Side-chain changes in a minibinder against dynein light chain roadblock

Target, dynein light chain roadblock from Anaeramoeba flamelloides: MTNNEFEIEKQNKESYQAIEVTLKRVSTQPGFVGLVAITEKGQIIKSTFEEQEEAEKYALYLSHFIKQASNTVDALKEGDEVSFLRMRTKREEILIIPGDKYTLIVISDPNRIKERKF

Starting binder, 91 residues: DEDEDFFLVEIETKSGRTVDILVLVKDGEIELVALDKDNKVAVSDPDGNVVLYEDIDEAISFLKSLIKKVPKDSSEYEVIKRRLKVLERKR

Structure prediction before any mutation:
Amino acid sequence: MTNNEFEIEKQNKESYQAIEVTLKRVSTQPGFVGLVAITEKGQIIKSTFEEQEEAEKYALYLSHFIKQASNTVDALKEGDEVSFLRMRTKREEILIIPGDKYTLIVISDPNRIKERKF
Amino acid sequence: DEDEDFFLVEIETKSGRTVDILVLVKDGEIELVALDKDNKVAVSDPDGNVVLYEDIDEAISFLKSLIKKVPKDSSEYEVIKRRLKVLERKR
Repeated sequence: MTNNEFEIEKQNKESYQAIEVTLKRVSTQPGFVGLVAITEKGQIIKSTFEEQEEAEKYALYLSHFIKQASNTVDALKEGDEVSFLRMRTKREEILIIPGDKYTLIVISDPNRIKERKF
Repeated sequence: DEDEDFFLVEIETKSGRTVDILVLVKDGEIELVALDKDNKVAVSDPDGNVVLYEDIDEAISFLKSLIKKVPKDSSEYEVIKRRLKVLERKR
């Protein structure tokens, strides 16, 4: 293992661990639907969705939007960056937290209440 | 459907600014209209070009043309209307 490969593997492990901590916290919130974590290139690091296609749709559409929003924020004030972004549609709320190593996407449905187990 | 779709996005920036972005979807392409507290208007086209309206009269003129496209019973309309009121008081 080269030094560069070791550093990449270490960074991936740290990102995965941070994502897991966040997932435990958000998954207990009412209305939680799912989480997708993507790289800066839009590649999926983690998804809670059973269907890969669903996660890929969020990654594809939101990656483009995030870049366009970042350009717009930078134009308003040079060097400024998005800290977090909240989108509310008719069906869901999407929270996006861009980061240096990964972008976290949390999907919730404010009209959904988790059912209690019988 | 060839009509434009609109929705609102709220952004907090790392410098502590709050930016409301109106997203316009037309023919599968996205245009972003950013409204921040400093009363600047930034418009990002689908190609990533950004136009910044720093002149208050130009910003007002753009928003007046934009609000005509937005349904009067939408939250997007109310955001634009509030911003217009702020800008017109400062003119």

The site has two parts. Binder strand 1 pairs with the target strand running from Ser83 to Arg88, while the rest of the binder's sheet covers a target helix bearing Phe65, Gln68, Thr72 and Leu76. Below, residues numbered 61 or higher are the target's, and all others are the binder's. All structures and effects on binding are computed predictions, not measurements. Each design is made from the best so far, called the reference, and compared with it.

There is reason to expect that design 1, Ser15Arg with Leu32Ser, weakens binding. Arg15, in a loop, gives up a side-chain hydrogen bond to target Asp80 and brings positive charge near Lys77. On strand 3, Ser32 loses leucine's packing against Phe65, Gln68 and Ala69. Repulsion, lost hydrophobic cover or both could be responsible.

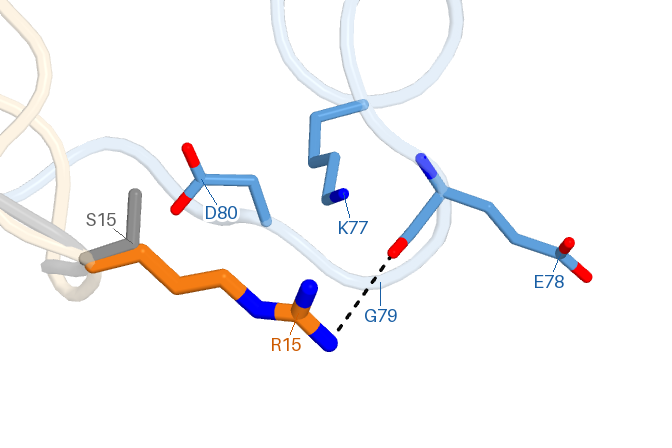
Ser15Arg beside target Lys77 to Asp80, with the old side chain gray, the new one orange and target residues blue. Here and below, any dashes link polar atoms that lie close in one sampled model; only those that persist from model to model count as bonds in the text.

Design 2, the Ile21Arg and Ala34Tyr variant, is predicted to bind worse. Arg21 on strand 2 finds no steady partner. Tyr34 on strand 3 packs against target Thr72 and Leu76, but Val19 loses Leu76 and Ile11 loses Val73, suggesting that the larger side chains disturb the fit against the helix.

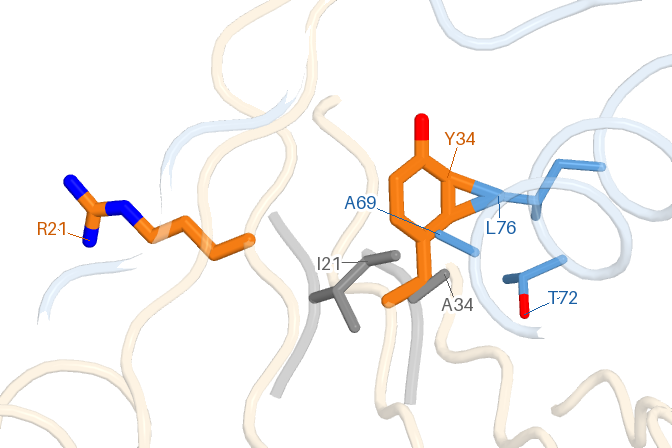
Ala34Tyr and Ile21Arg with target Ala69, Thr72 and Leu76.

Design 3 combines Ile30Thr and Pro46Ser, and its computed effect on binding is stabilizing. Thr30 on strand 3 keeps the backbone hydrogen bond to target Gln68 and adds one through its hydroxyl, which isoleucine lacks. Loop residue 46 stays peripheral, while Ser44 gains a hydrogen bond to Thr72. The added polar bonds plausibly help, and this design becomes the reference.

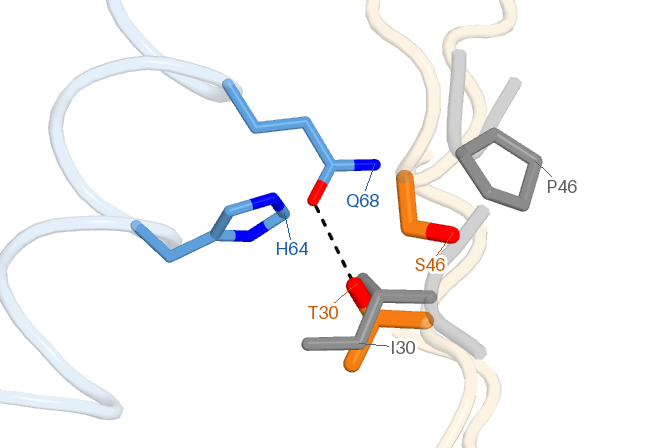
Ile30Thr and Pro46Ser with target His64 and Gln68.

Ile11Val with Thr30Gln, in design 4, is expected to strengthen binding. On strand 1, the smaller Val11 keeps target Val82 and Leu85 but releases Val73. The longer Gln30 reaches Tyr61 and hydrogen bonds to Gln68, now through its side chain only. Ile21 gains packing against Ala69, and Ala34 and Ala42 against Thr72, so the sheet may sit more snugly on the helix. Both changes carry forward into the new reference.

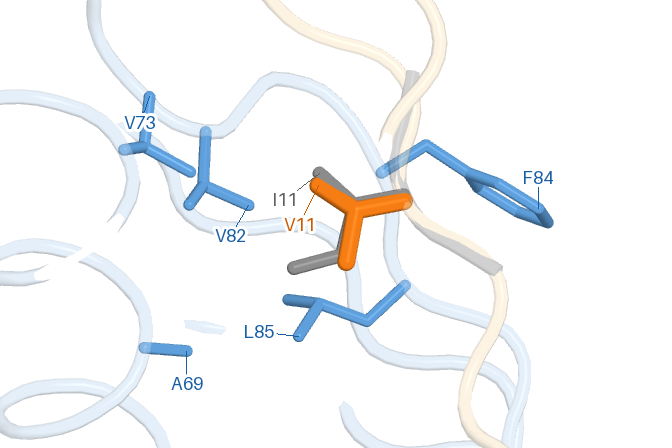
Ile11Val among target Val73, Val82 and Leu85.

The Glu10Asp and Ser15Arg variant, design 5, binds about equally well in the prediction. Asp10 on strand 1 preserves the salt bridges to target Arg86 and Arg88. Arg15 again loses a bond to Asp80 and approaches Lys77, but bonds to the Glu78 backbone. Its apparent tolerance here points to Leu32Ser as the likelier liability in design 1.

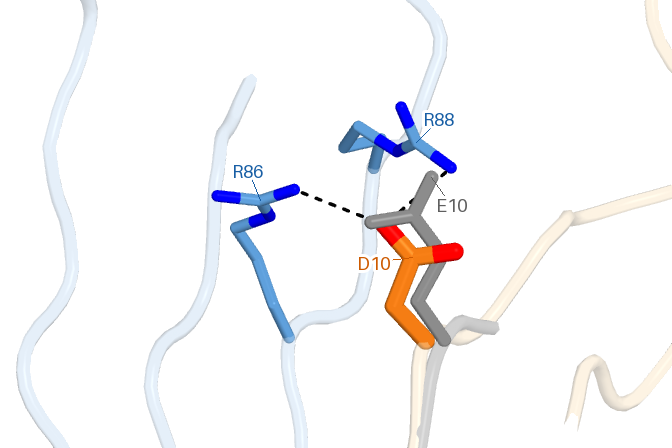
Glu10Asp with target Arg86 and Arg88.

For design 6, Glu29Lys with Lys37Gln, the modelled verdict is neutral. Neither position, on strand 3 and in a loop respectively, holds a steady target contact before or after, which may explain why the altered charges matter little.

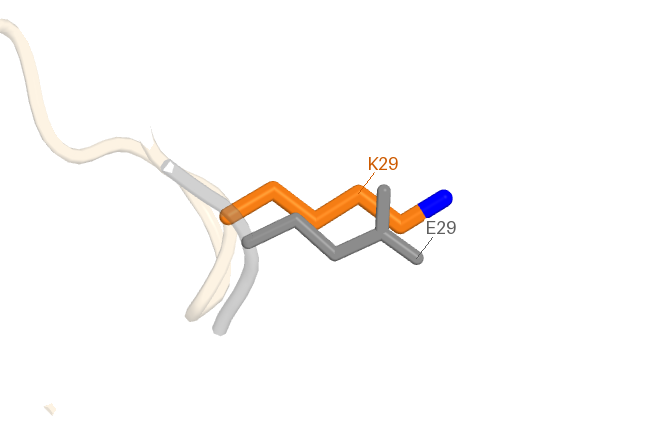
Glu29Lys, with no target residue near enough to draw.

Leu8Thr with Val41Ala, in design 7, is expected to make binding much weaker. Both original residues, on strands 1 and 4, only graze the target. Thr8 gains a backbone hydrogen bond with Arg88, while Ala42 loses Thr72 and Val50 loses Asn71. These small shifts do not explain so large a decline.

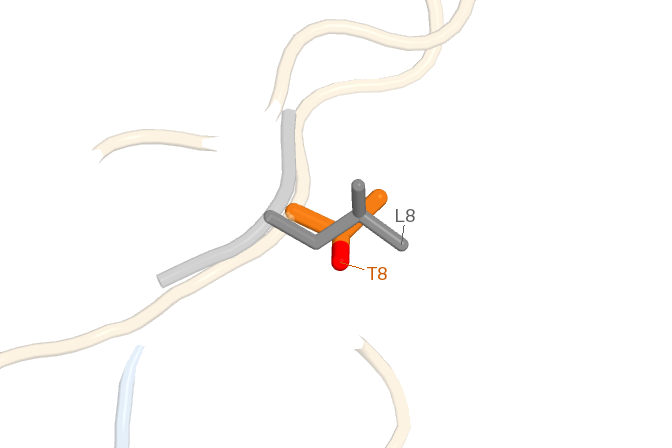
Leu8Thr, with no target residue near enough to draw.

Design 8, carrying Asp36Ser and Ser44Ile, is predicted to bind far worse. Ser36 on strand 3 largely loses aspartate's contact with target Leu76. Ile44 on strand 4 packs against Thr72, which Ala34 and Ala42 both lose. The branched side chain may prop the sheet away from the helix.

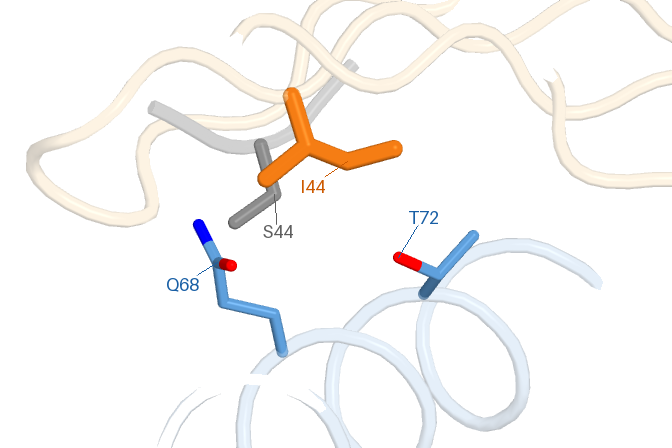
Ser44Ile with target Gln68 and Thr72.

The changes in design 9 are Glu12Lys and Leu52Pro, and their computed effect is destabilizing. Lys12 retains the backbone pairing with target Ser83 and Phe84 and adds packing against Phe84. Pro52 loses a glancing contact with Leu76 and, lacking an amide hydrogen, may distort strand 5.

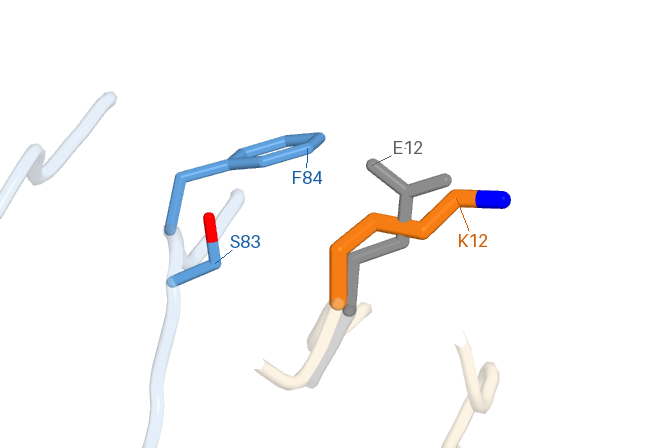
Glu12Lys with target Ser83 and Phe84.

There is reason to expect that Asp3Ala with Asp45Asn, design 10, leaves binding neither stronger nor weaker. Ala3 forfeits a loop salt bridge to target Lys90, which appears dispensable. Position 45 on strand 4 bonds to Gln68 through its backbone, and asparagine preserves that bond.

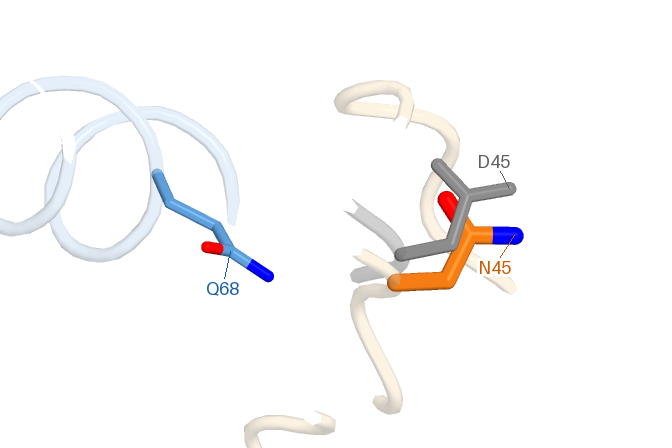
Asp45Asn with target Gln68.

The Thr13Lys and Asp36Val variant, design 11, is predicted to bind far worse. In the reference, Thr13 on strand 1 packs against target Val73 and hydrogen bonds to Asp80, while Asp36 lies against Leu76. A long lysine may not fit threonine's space, but the modelled complex is too uncertain to show new contacts.

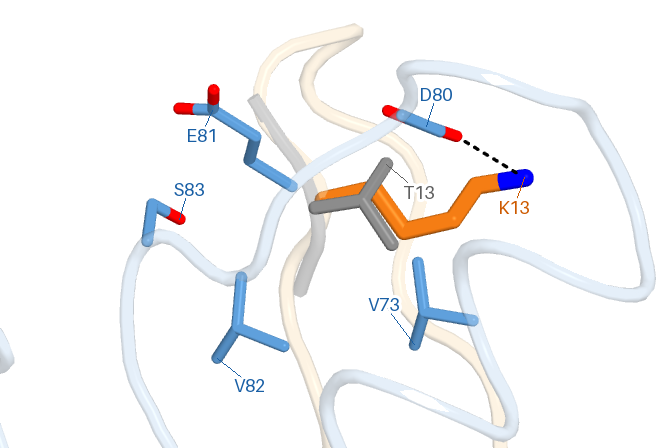
Thr13Lys with target Val73 and Asp80 to Ser83.

Design 12 pairs Glu12Ile with Ala42Leu, and the predicted verdict is strongly destabilizing. Ile12 keeps the strand pairing and adds contact with target Phe84. On strand 4, Leu42 trades Thr72 for Ala75, and Ile21, Ala34 and Val50 lose helix contacts, suggesting too little room for leucine.

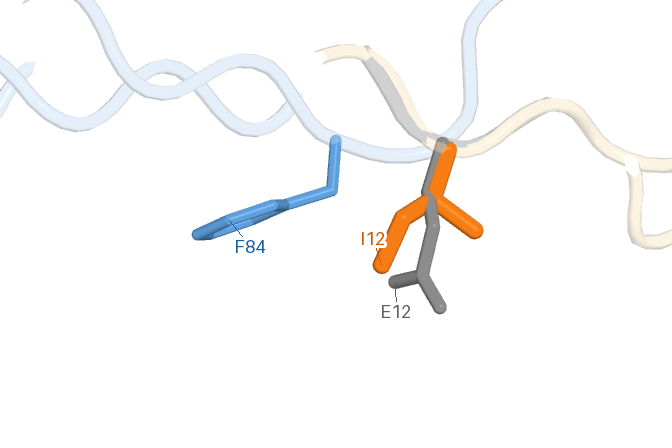
Glu12Ile with target Phe84.

Lys14Ala with Leu32Tyr, in design 13, is expected to weaken binding greatly. Loop residue 14 loses its salt bridge to target Glu81 and its packing against Ser83. Tyr32 loses Ala69, and the hydrogen bonds from Gln30 and Asp45 to Gln68 disappear. Both the missing charge and crowding by the ring are plausible causes.

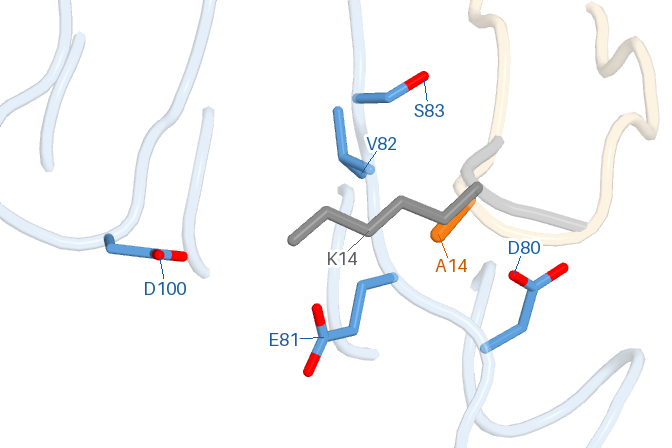
Lys14Ala with target Asp80 to Ser83 and Asp100.

Design 14, with Val11Phe and Ala42Ile, binds far worse in the prediction. The binder cannot be placed reliably, so its new contacts are unknown. In the reference, Val11 rests against target Val82 and Leu85, and Ala42 against Thr72 and Leu76. Enlarging both may overfill the interface.

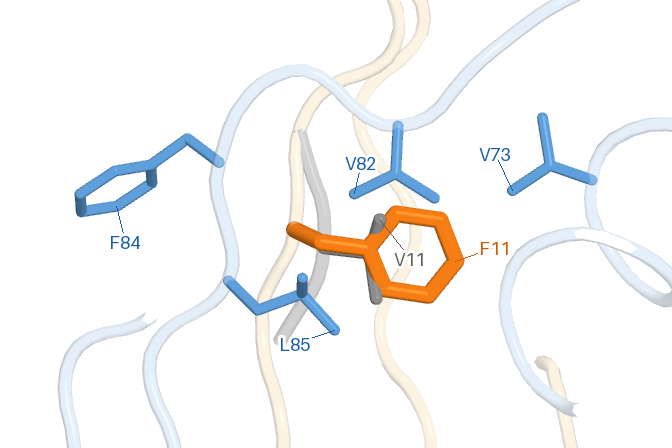
Val11Phe among target Val73, Val82, Phe84 and Leu85.

For design 15, Val9Arg with Val11Met, the computed effect is strongly destabilizing. Arg9 on strand 1 keeps target Met87 but loses Phe65 and Leu85, a hydrophobic patch likely to suit a charge poorly. Met11 reaches Val73, while Ile21 loses Ala69, so either change may contribute.

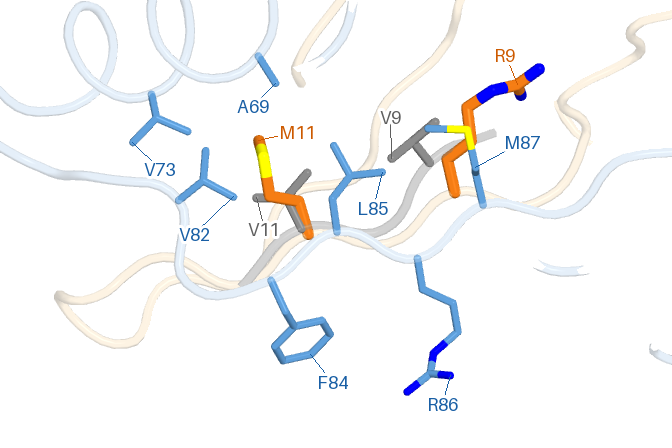
Val11Met and Val9Arg with target Val73, Val82, Leu85 and Met87.

There is reason to expect that Glu12Phe with Gln30Tyr, design 16, makes binding weaker. Phe12 adds packing against target Phe84, and Tyr30 against Phe65 and Gln68, with its hydrogen bond retained. However, Ala34 and Ala42 lose Thr72, and Val50 loses Asn71. The rings may gain local contact at the expense of the wider fit.

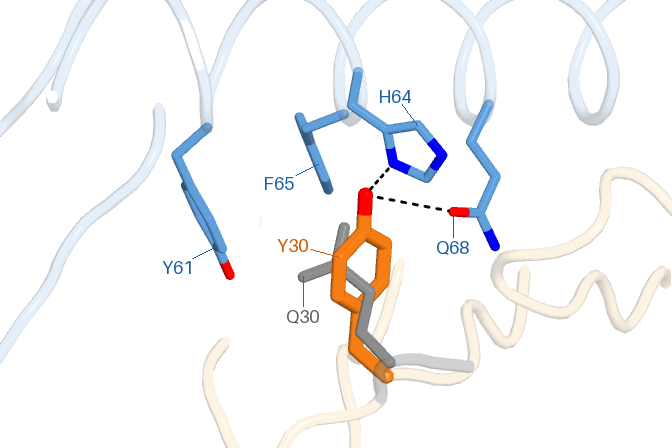
Gln30Tyr with target Tyr61, His64, Phe65 and Gln68.

The best overall is design 4, which differs from the start by Ile11Val, Ile30Gln and Pro46Ser. Its interface is modelled with confidence, and it is predicted to bind far better than the starting binder.

Final binder: DEDEDFFLVEVETKSGRTVDILVLVKDGEQELVALDKDNKVAVSDSDGNVVLYEDIDEAISFLKSLIKKVPKDSSEYEVIKRRLKVLERKR

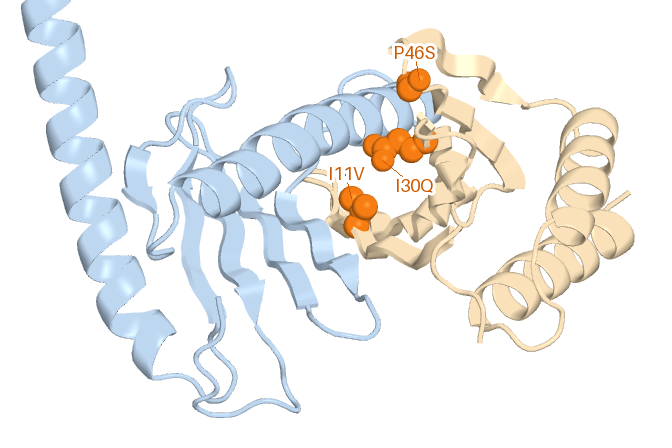
The final complex, with the target pale blue, the binder pale orange and side chains that differ from the start as orange spheres.

The predictions favor a binder that pairs its backbone with the target at positions 10, 12 and 14, with an acid at 10 for target Arg86 and Arg88 and lysine at 14 for Glu81. They favor valines at 9 and 11 and leucine at 32 over the hydrophobic surface of Phe65, Ala69, Val82, Leu85 and Met87. Threonine at 13 and glutamine at 30 supply hydrogen bonds to Asp80 and Gln68, and small residues at 34, 42 and 44 appear to leave room for the helix around Thr72.

Because changes come in pairs, these individual preferences remain inferences. The predictions disfavor designs that add bulk between sheet and helix, place arginine at 9 or 21, or put proline in a strand, even when new contacts appear.